Interviewer: What is the starting design, and how does it sit? The target is a TfoX/Sxy family protein from Actinomycetes, possibly just one domain: MATREEDVDHIRDQLAPLPVAVRRMFGGHALYLDGRVLGFVTDGVLCLKITSFNDPRLTEDLKGEAYTGSRQYWRITGDMWEDREWLQHVVGETAARVPTRAEGKRVVRGRSQRRR

The starting minibinder has 94 residues: QFDFFKFSGLEPYMDKDGKFNFEEALKNDPYFKEDVDDFADDLKVLLSPKAKLSDEEKEAKDEILELLKNIKSLSNEEKEEKLKEVLDIMKRLQ

Predicted starting complex, target first:
């Protein structure tokens, strides 16, 4: 069974040449692209933030919590992230929409919108 | 360099030195509330995996979890106070 570190390294390789960066903190790993956190690697799962992007393989049964009581994420497993082209597509489309995650909930974020 | 606080949506509320700048207008701002609550959720996800942690990391994790425990029910001023403490803890681990 692959370690979390091995999964992270593999996912990063699958996402090349997308300039996805990974930050490890407290044993967890956050993925980001274009200055925004896109999701997290947990035990055997890539938890990707849910956006307005739709895809035939992102079905309702893949929505789930990252930990008990958390908000929902797309819970992407190893068999899914092995599809390189699909993974890059989904991650790229997510990155294009993460700055707008809060946009649907409010008109203006503080004094600055420069991250969009 | 990755900056979790900035990239989790809190940059608008921080000055160029990375310190929180709590303006009076934020006391009842629902977007500040939402941004802080989202940050707390994201940080809890980072803390959720099982891992071998140093004694220093375990102590920091426990302190952060206690600070976040009831953060969603706090006033915006109290949220900001908790975030300052979280930020200080995370900077010590860099």
């Amino acid at each position: 069974m692959a370690t979390r570190e091995e999964d992270v390294d593999h996912i990063r390789d699958q996402l090349a040449p997308l300039p996805v960066a990974v930050r490890r903190m407290f044993g967890g790993h956050a993925l980001y692209l274009d200055g925004r956190v896109l999701g997290f690697v947990t035990d055997g799962v890539l938890c990707l933030k849910i956006t307005s992007f739709n895809d035939p393989r992102l079905t309702e049964d893949l929505k789930g919590e990252a930990y008990t009581g958390s908000r929902q994420y797309w819970r992407i497993t190893g068999d899914m992230w092995e599809d390189r082209e699909w993974l890059q597509h989904v991650v790229g489309e997510t990155a294009a929409r993460v700055p707008t995650r809060a946009e649907g909930k409010r008109v203006v974020r503080g004094r600055s919108q420069r991250r969009r | 360099q990755f900056d979790f606080f900035k990239f989790s949506g809190l940059e608008p509320y921080m000055d160029k030195d990375g310190k929180f700048n709590f303006e009076e207008a934020l006391k009842n701002d629902p977007y500040f509330k939402e941004d802080v609550d989202d940050f707390a959720d994201d940080l809890k996800v980072l803390l959720s995996p099982k891992a071998k942690l140093s004694d220093e990391e375990k102590e920091a994790k426990d302190e952060i979890l206690e600070l976040l425990k009831n953060i969603k029910s706090l006033s915006n001023e109290e949220k900001e106070e908790k975030l300052k403490e979280v930020l200080d803890i995370m900077k010590r681990l860099q």

Designer: Structures and binding outcomes here all come from computer prediction, with nothing measured experimentally. The binder's third helix lies across the target's strands and loops. Its Asp35, Asp38, Asp41 and Asp42 form salt bridges with the target's basic residues, while its Val45 nestles among target Phe40, Ala66, Tyr67 and Tyr73. Several binder side chains, including Leu47, Leu53 and Leu93, gather around target Phe26.

Interviewer: The first trial is p.Ala25Ser+p.Asp41Phe. Binder Ala25 has no regular partner, while Asp41 forms a salt bridge with target Arg71. What happens?

Designer: Predicted binding is greatly reduced, and no reliable complex emerges. Phenylalanine cannot replace that charge pairing, a plausible cause, though the serine may contribute.

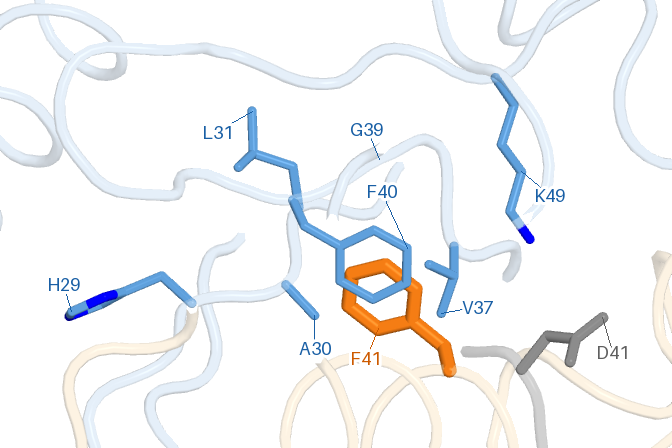
p.Asp41Phe overlaid on the earlier pose near target Val37, Phe40 and Lys49, with the old side chain gray, the new one orange and target residues blue. Only one of the repeated predictions is pictured each time, with dashes for its possible hydrogen bonds; the discussion ignores those that don't recur across predictions.

Interviewer: What about p.Glu11Trp+p.Asp38Tyr? Glu11 is in a loop off the interface, and Asp38 pairs with target Arg71 and Arg101.

Designer: It underperforms in silico. Trp11 finds no partner, and Tyr38 only leans against Arg71. Binder Asp35 picks up target Arg101, but that apparently does not make up for the lost salt bridges.

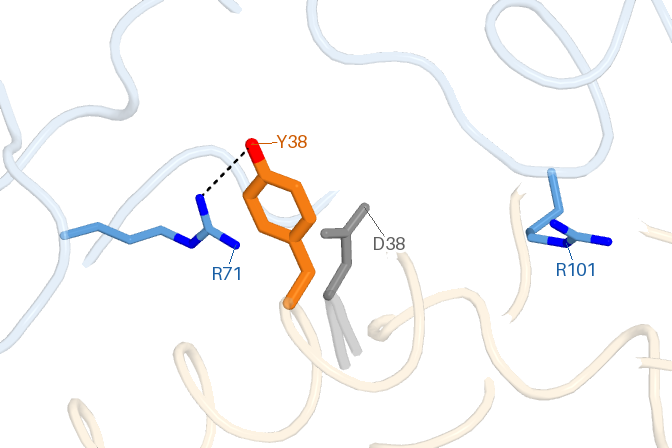
p.Asp38Tyr with target Arg71 and Arg101.

Interviewer: In p.Gly9Tyr+p.Lys44Arg, Gly9 has no lasting contact and Lys44 rests against target Tyr67. How does that fare?

Designer: It is predicted to bind much more weakly, with no dependable placement. Arginine keeps the charge but changes the shape, and tyrosine may restrict a loop that needs glycine's flexibility. Either could be responsible.

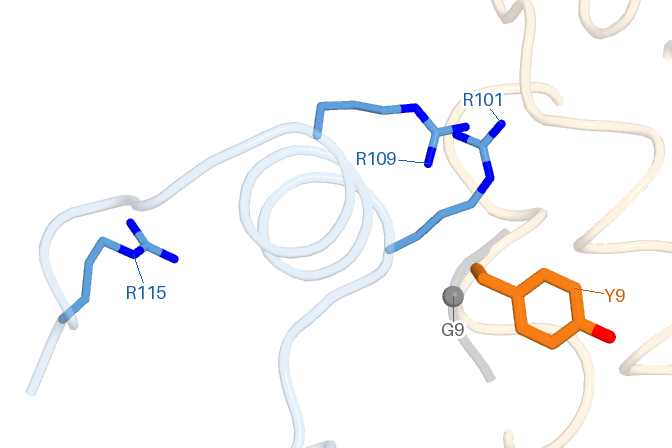
p.Gly9Tyr with target Arg101, Arg109 and Arg115.

Interviewer: And p.Asp38Trp+p.Lys50Glu? Asp38 has its arginine partners, and the backbone of loop residue Lys50 hydrogen-bonds to target Arg4.

Designer: The variant underperforms badly in silico, and its position is uncertain. Again an aromatic ring replaces an acid facing arginines, which probably hurts, but the charge reversal at 50 could too.

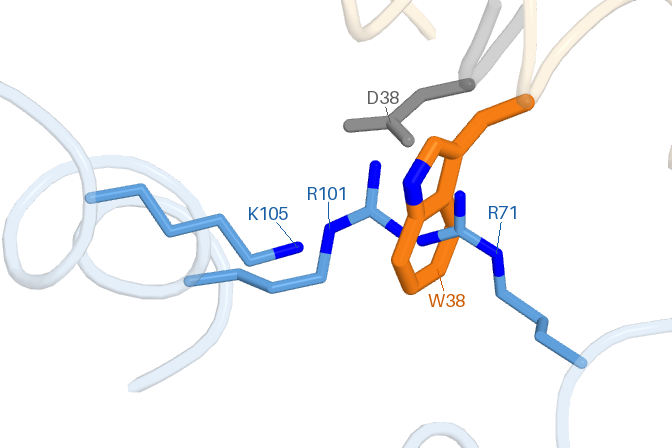
p.Asp38Trp overlaid on the earlier pose with target Arg71, Arg101 and Lys105.

Interviewer: Neither Asn21, in a loop, nor Glu23, in the second helix, consistently touches the target. What does p.Asn21Lys+p.Glu23Phe do?

Designer: Predicted binding is essentially unchanged. Both new residues stay off the interface, which may explain the tolerance, although binder Asp35 gains a salt bridge to target Arg114. The starting design remains the current lead.

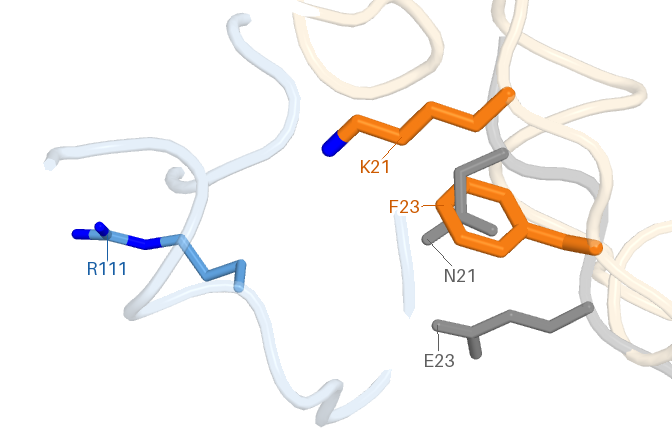
p.Asn21Lys+p.Glu23Phe with target Arg111.

Interviewer: Take p.Pro12Tyr+p.Pro49Tyr, both in loops. Pro12 has no regular contact, while Pro49 touches target Arg4 and Gly28.

Designer: Predicted binding is reduced. Tyr12 reaches target Arg106, and Tyr49 meets target Gly27, Gly28, Val41 and Thr42, hydrogen-bonding to the Val41 backbone. But the binder shifts, and its Asp38 loses target Arg101. Accommodating the rings may cost more than their contacts return.

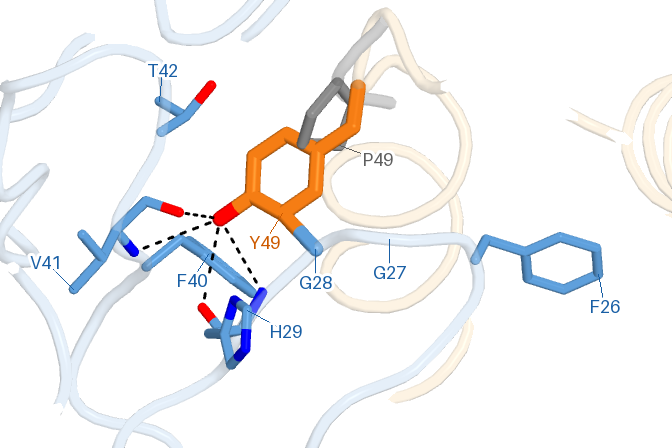
p.Pro49Tyr with target Gly27, Gly28, Val41 and Thr42.

Interviewer: What of p.Pro12Ala+p.Asp42Ala? Pro12 is off the interface, while Asp42 lies against target Phe40 and pairs with target Lys49.

Designer: Predicted binding falls sharply, leaving no credible arrangement. Alanine removes the salt bridge and offers less surface to Phe40. That is the likelier explanation, though losing proline might also loosen the loop.

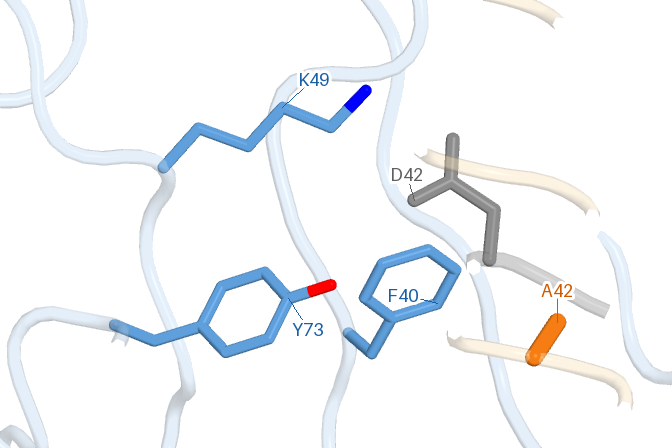
p.Asp42Ala overlaid on the earlier pose with target Phe40, Lys49 and Tyr73.

Interviewer: Then p.Asp42Tyr+p.Lys69Glu changes the same aspartate, along with a fourth-helix lysine that has no target partner.

Designer: This is predicted to bind far more weakly, and it cannot be placed reliably. Tyrosine might seem suited to target Phe40, but it is bulky and offers no negative charge to target Lys49. The effect of Glu69 cannot be separated out.

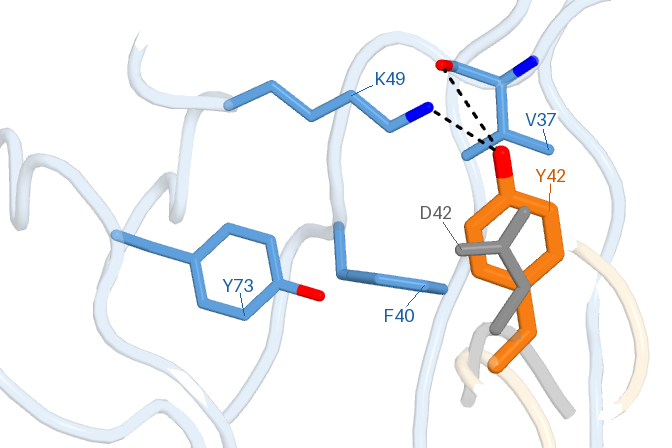
p.Asp42Tyr with target Val37, Phe40, Lys49 and Tyr73.

Interviewer: How about p.Phe4Trp+p.Asp42Leu? Phe4, in the first helix, only grazes target Met25 and Val37, and Asp42 has its Phe40 and Lys49 contacts.

Designer: It underperforms in silico. The binder docks differently, with Leu42 against target Met25, Phe26 and Phe40, and Trp4 making no sustained contact. Leucine finds hydrophobic company, but that seems a poor trade for the charge pair.

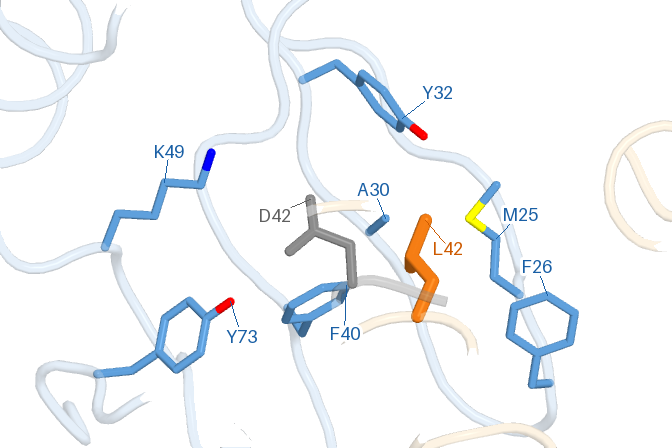
p.Asp42Leu with target Met25, Phe26, Phe40 and Lys49.

Interviewer: In p.Glu23Gln+p.Val45Pro, Glu23 is off the interface, while Val45 sits among target Phe40, Ala66, Tyr67 and Tyr73. The result?

Designer: There is a large drop in predicted binding, with no trustworthy complex. Proline lacks the backbone hydrogen a helix needs and probably distorts this central contact. Position 23 tolerated phenylalanine earlier, making the glutamine less suspect.

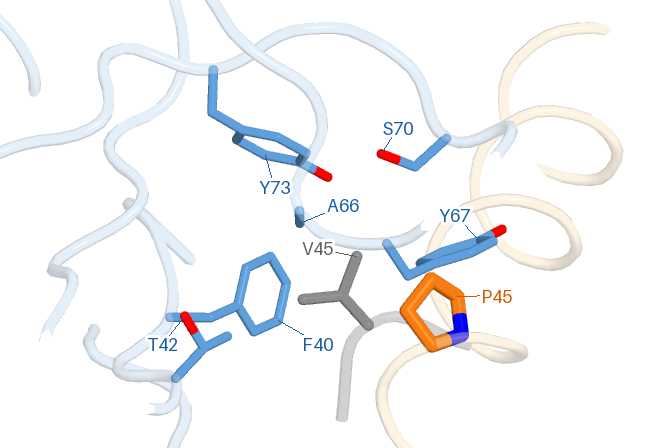
p.Val45Pro overlaid on the earlier pose with target Phe40, Ala66, Tyr67 and Tyr73.

Interviewer: Consider p.Tyr31Gln+p.Asp42Gln, both in the third helix. Tyr31 lies against target Arg106, and Asp42 is the partner of target Lys49.

Designer: It is predicted to bind more weakly, and in another orientation. Gln31 touches target Thr100 and Arg101, hydrogen-bonding to the latter's backbone, while Gln42 moves to target Met25. Polarity alone may not suffice at 42, though the tyrosine's loss could also matter.

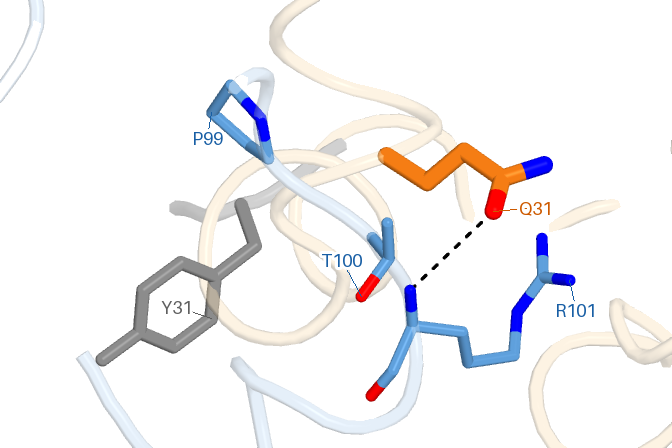
p.Tyr31Gln, with the old binder overlaid on the new pose, near target Pro99, Thr100 and Arg101.

Interviewer: What does p.Phe2His+p.Phe7Val do? Phe2 has no firm target contact, and Phe7, in the first helix, meets target Tyr32.

Designer: It underperforms severely in silico, with no settled binding mode. The pair removes hydrophobic bulk near the binder's N-terminus, and valine favors helices poorly. Either might disturb the local structure.

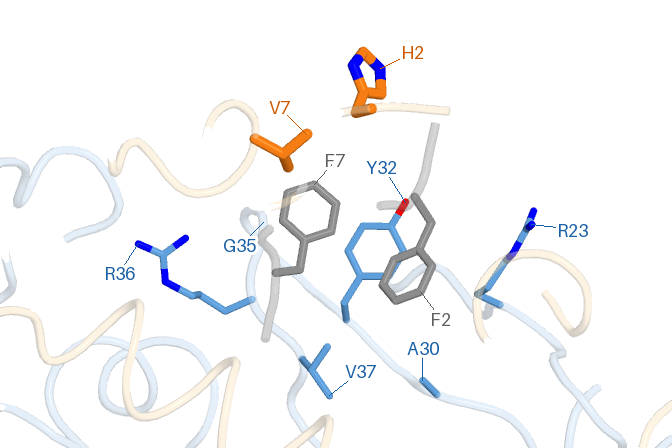
p.Phe7Val and p.Phe2His overlaid on the earlier pose with target Arg23, Tyr32 and Val37.

Interviewer: And p.Phe2Leu+p.Glu23Asp, where neither original residue holds a regular target contact?

Designer: Predicted binding is much reduced, and the placement is unreliable. The contacts do not explain this. Both variants lacking Phe2 fare badly, hinting at a structural role, but aspartate could also weaken the second helix.

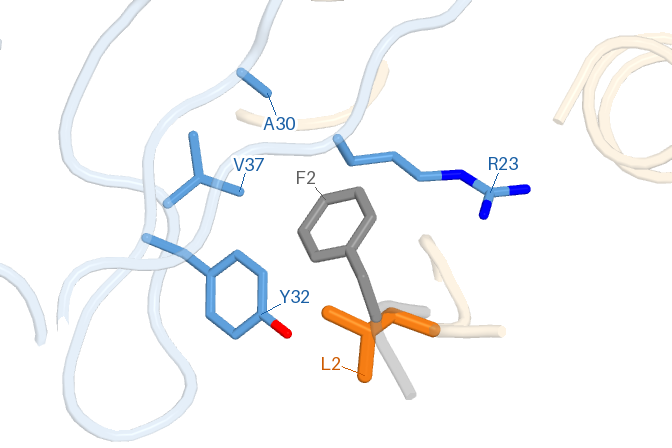
p.Phe2Leu overlaid on the earlier pose with target Arg23, Tyr32 and Val37.

Interviewer: What happens with p.Pro49Ala+p.Ala60Ile? Pro49 touches target Arg4 and Gly28, and Ala60, in the fourth helix, touches target Phe26.

Designer: It outperforms the starting design in silico and becomes the current lead. The binder shifts, bringing Ala49 against target Gly27, Leu43 and Leu47 against target Met25, and Lys50 against target Ala2. Ile60 has no stable contact, and binder Ile64 leaves Phe26. A small, less constrained residue at 49 may help the loop settle, but neither mutation is tested alone.

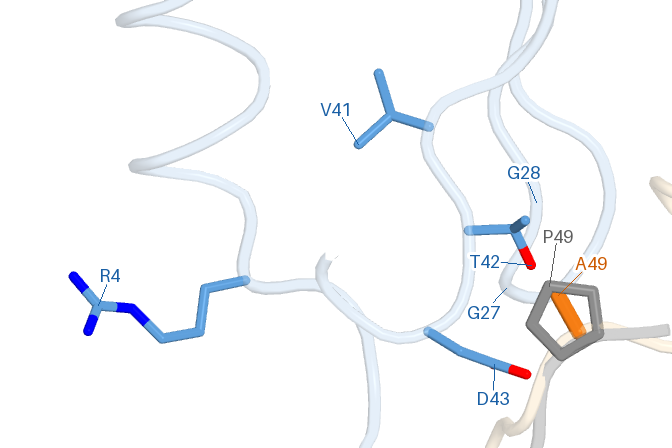
p.Pro49Ala with target Arg4, Gly27 and Gly28.

Interviewer: On that background comes p.Asp42Glu+p.Glu57Gln. Asp42 now touches target Val37 as well as Phe40 and Lys49, and Glu57, in the fourth helix, touches target Phe26.

Designer: Predicted binding drops steeply against the current lead, without a convincing complex. Glutamate keeps the charge but is longer, so the site may demand aspartate's reach too. Gln57 could share the blame.

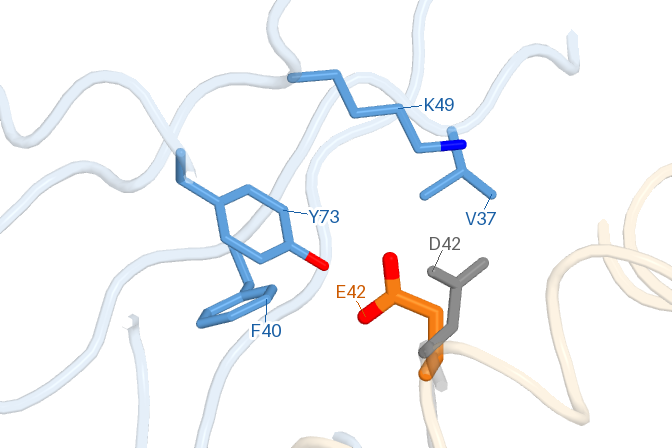
p.Asp42Glu with target Val37, Phe40, Lys49 and Tyr73.

Interviewer: How does p.Gln1Pro+p.Phe7Ala fare? Gln1 has no partner, and Phe7 still rests against target Tyr32.

Designer: Predicted binding is improved, so both mutations join the current lead. The binder shifts, and the Ala7 backbone hydrogen-bonds to that of target Val37. Binder Phe2 takes up target Tyr32, Phe4 meets Val37, and Ile60 reaches target Phe26, while Phe2, Leu43 and Leu47 leave target Met25. Alanine may allow a closer approach. Unlike the Val7 variant, this one retains Phe2, though Pro1, which contacts nothing, could also help.

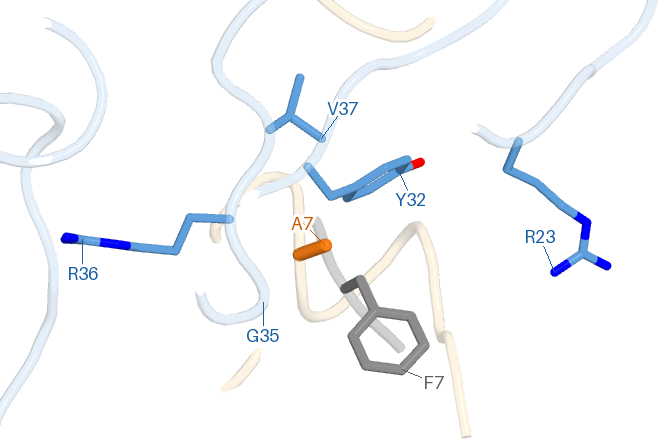
p.Phe7Ala with target Arg23, Tyr32 and Val37.

Interviewer: What about p.Ser8Tyr+p.Leu93Glu? Ser8, in the first helix, just brushes target Val37, and Leu93, in the fifth, lies against target Phe26.

Designer: It is predicted to bind more weakly than the current lead. Tyr8 engages Val37, but the binder shifts, Ala7 loses its backbone hydrogen bond and Phe2 leaves target Arg23 and Tyr32. Glu93 loses Phe26, although binder Ile64 returns to it. Both crowding at 8 and a charge beside the target's aromatic ring are plausible costs.

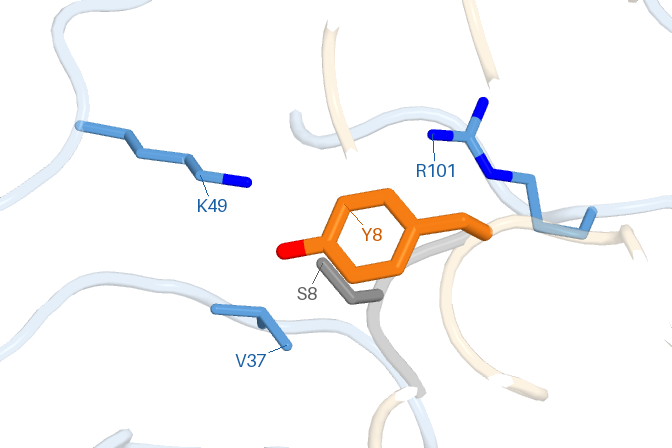
p.Ser8Tyr with target Val37, Lys49 and Arg101.

Interviewer: And p.Asp41Tyr+p.Ala49Val? Asp41 pairs with target Arg71, and Ala49 touches target Gly27.

Designer: It underperforms heavily in silico, with no dependable docking. As with phenylalanine earlier, an aromatic at 41 gives up the salt bridge. Branched valine may also fit poorly against the target's glycine loop.

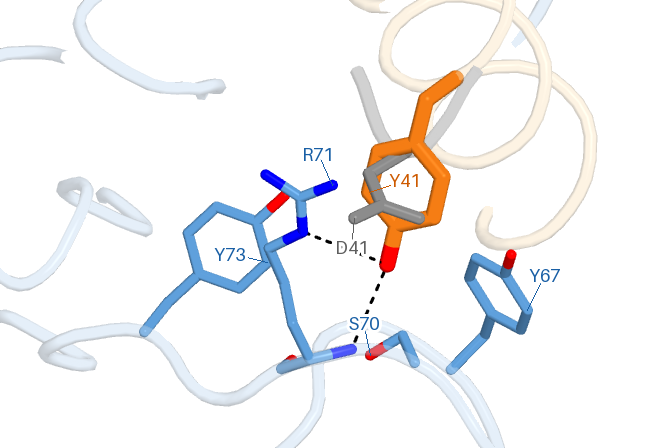
p.Asp41Tyr with target Tyr67, Ser70, Arg71 and Tyr73.

Interviewer: Which design comes out best overall?

Designer: The one carrying p.Gln1Pro+p.Phe7Ala+p.Pro49Ala+p.Ala60Ile. It is predicted to bind far more tightly than the start, with a confidently modelled interface. Its sequence is: PFDFFKASGLEPYMDKDGKFNFEEALKNDPYFKEDVDDFADDLKVLLSAKAKLSDEEKEIKDEILELLKNIKSLSNEEKEEKLKEVLDIMKRLQ

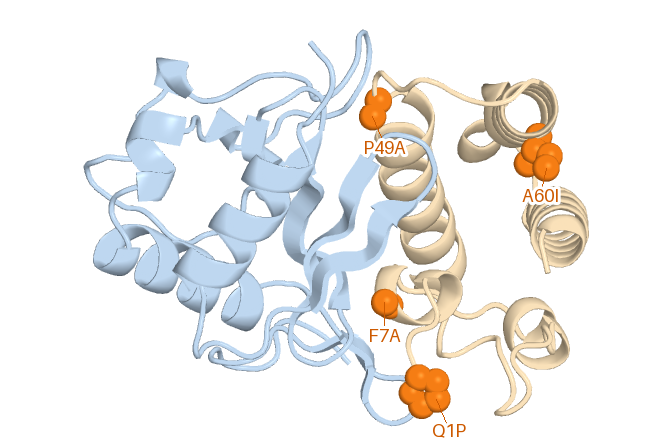
The whole final complex, with the target pale blue, the binder pale orange and side chains that differ from the start as orange spheres.

Interviewer: So what does this target want from a binder?

Designer: The predictions favor a helix that combines acids with hydrophobic side chains. Binder Asp38 and Asp41 pair with target Arg71, and Asp42 with target Lys49. Every variant replacing one of these loses ground, even with glutamate at 42, though each carries a second mutation. Alongside them, binder Val45 fits among target Phe40, Ala66, Tyr67 and Tyr73, Leu46 covers target Met25 and Phe40, and Tyr31 meets target Lys105 and Arg106.

Around that helix, the predictions favor nonpolar cover for target Phe26, supplied by binder Leu47, Leu53, Ile60 and Leu93, and aromatic rings at binder positions 2 and 4 against target Tyr32. Alanine appears to suit 7 and 49, where the binder closely approaches target Val37 and Gly27. They disfavor trading the salt bridges for aromatic bulk, putting proline in the central helix, and placing an acid at 93. Large side chains at 8 or 49 can add contacts, yet the variants carrying them still have weaker predicted binding.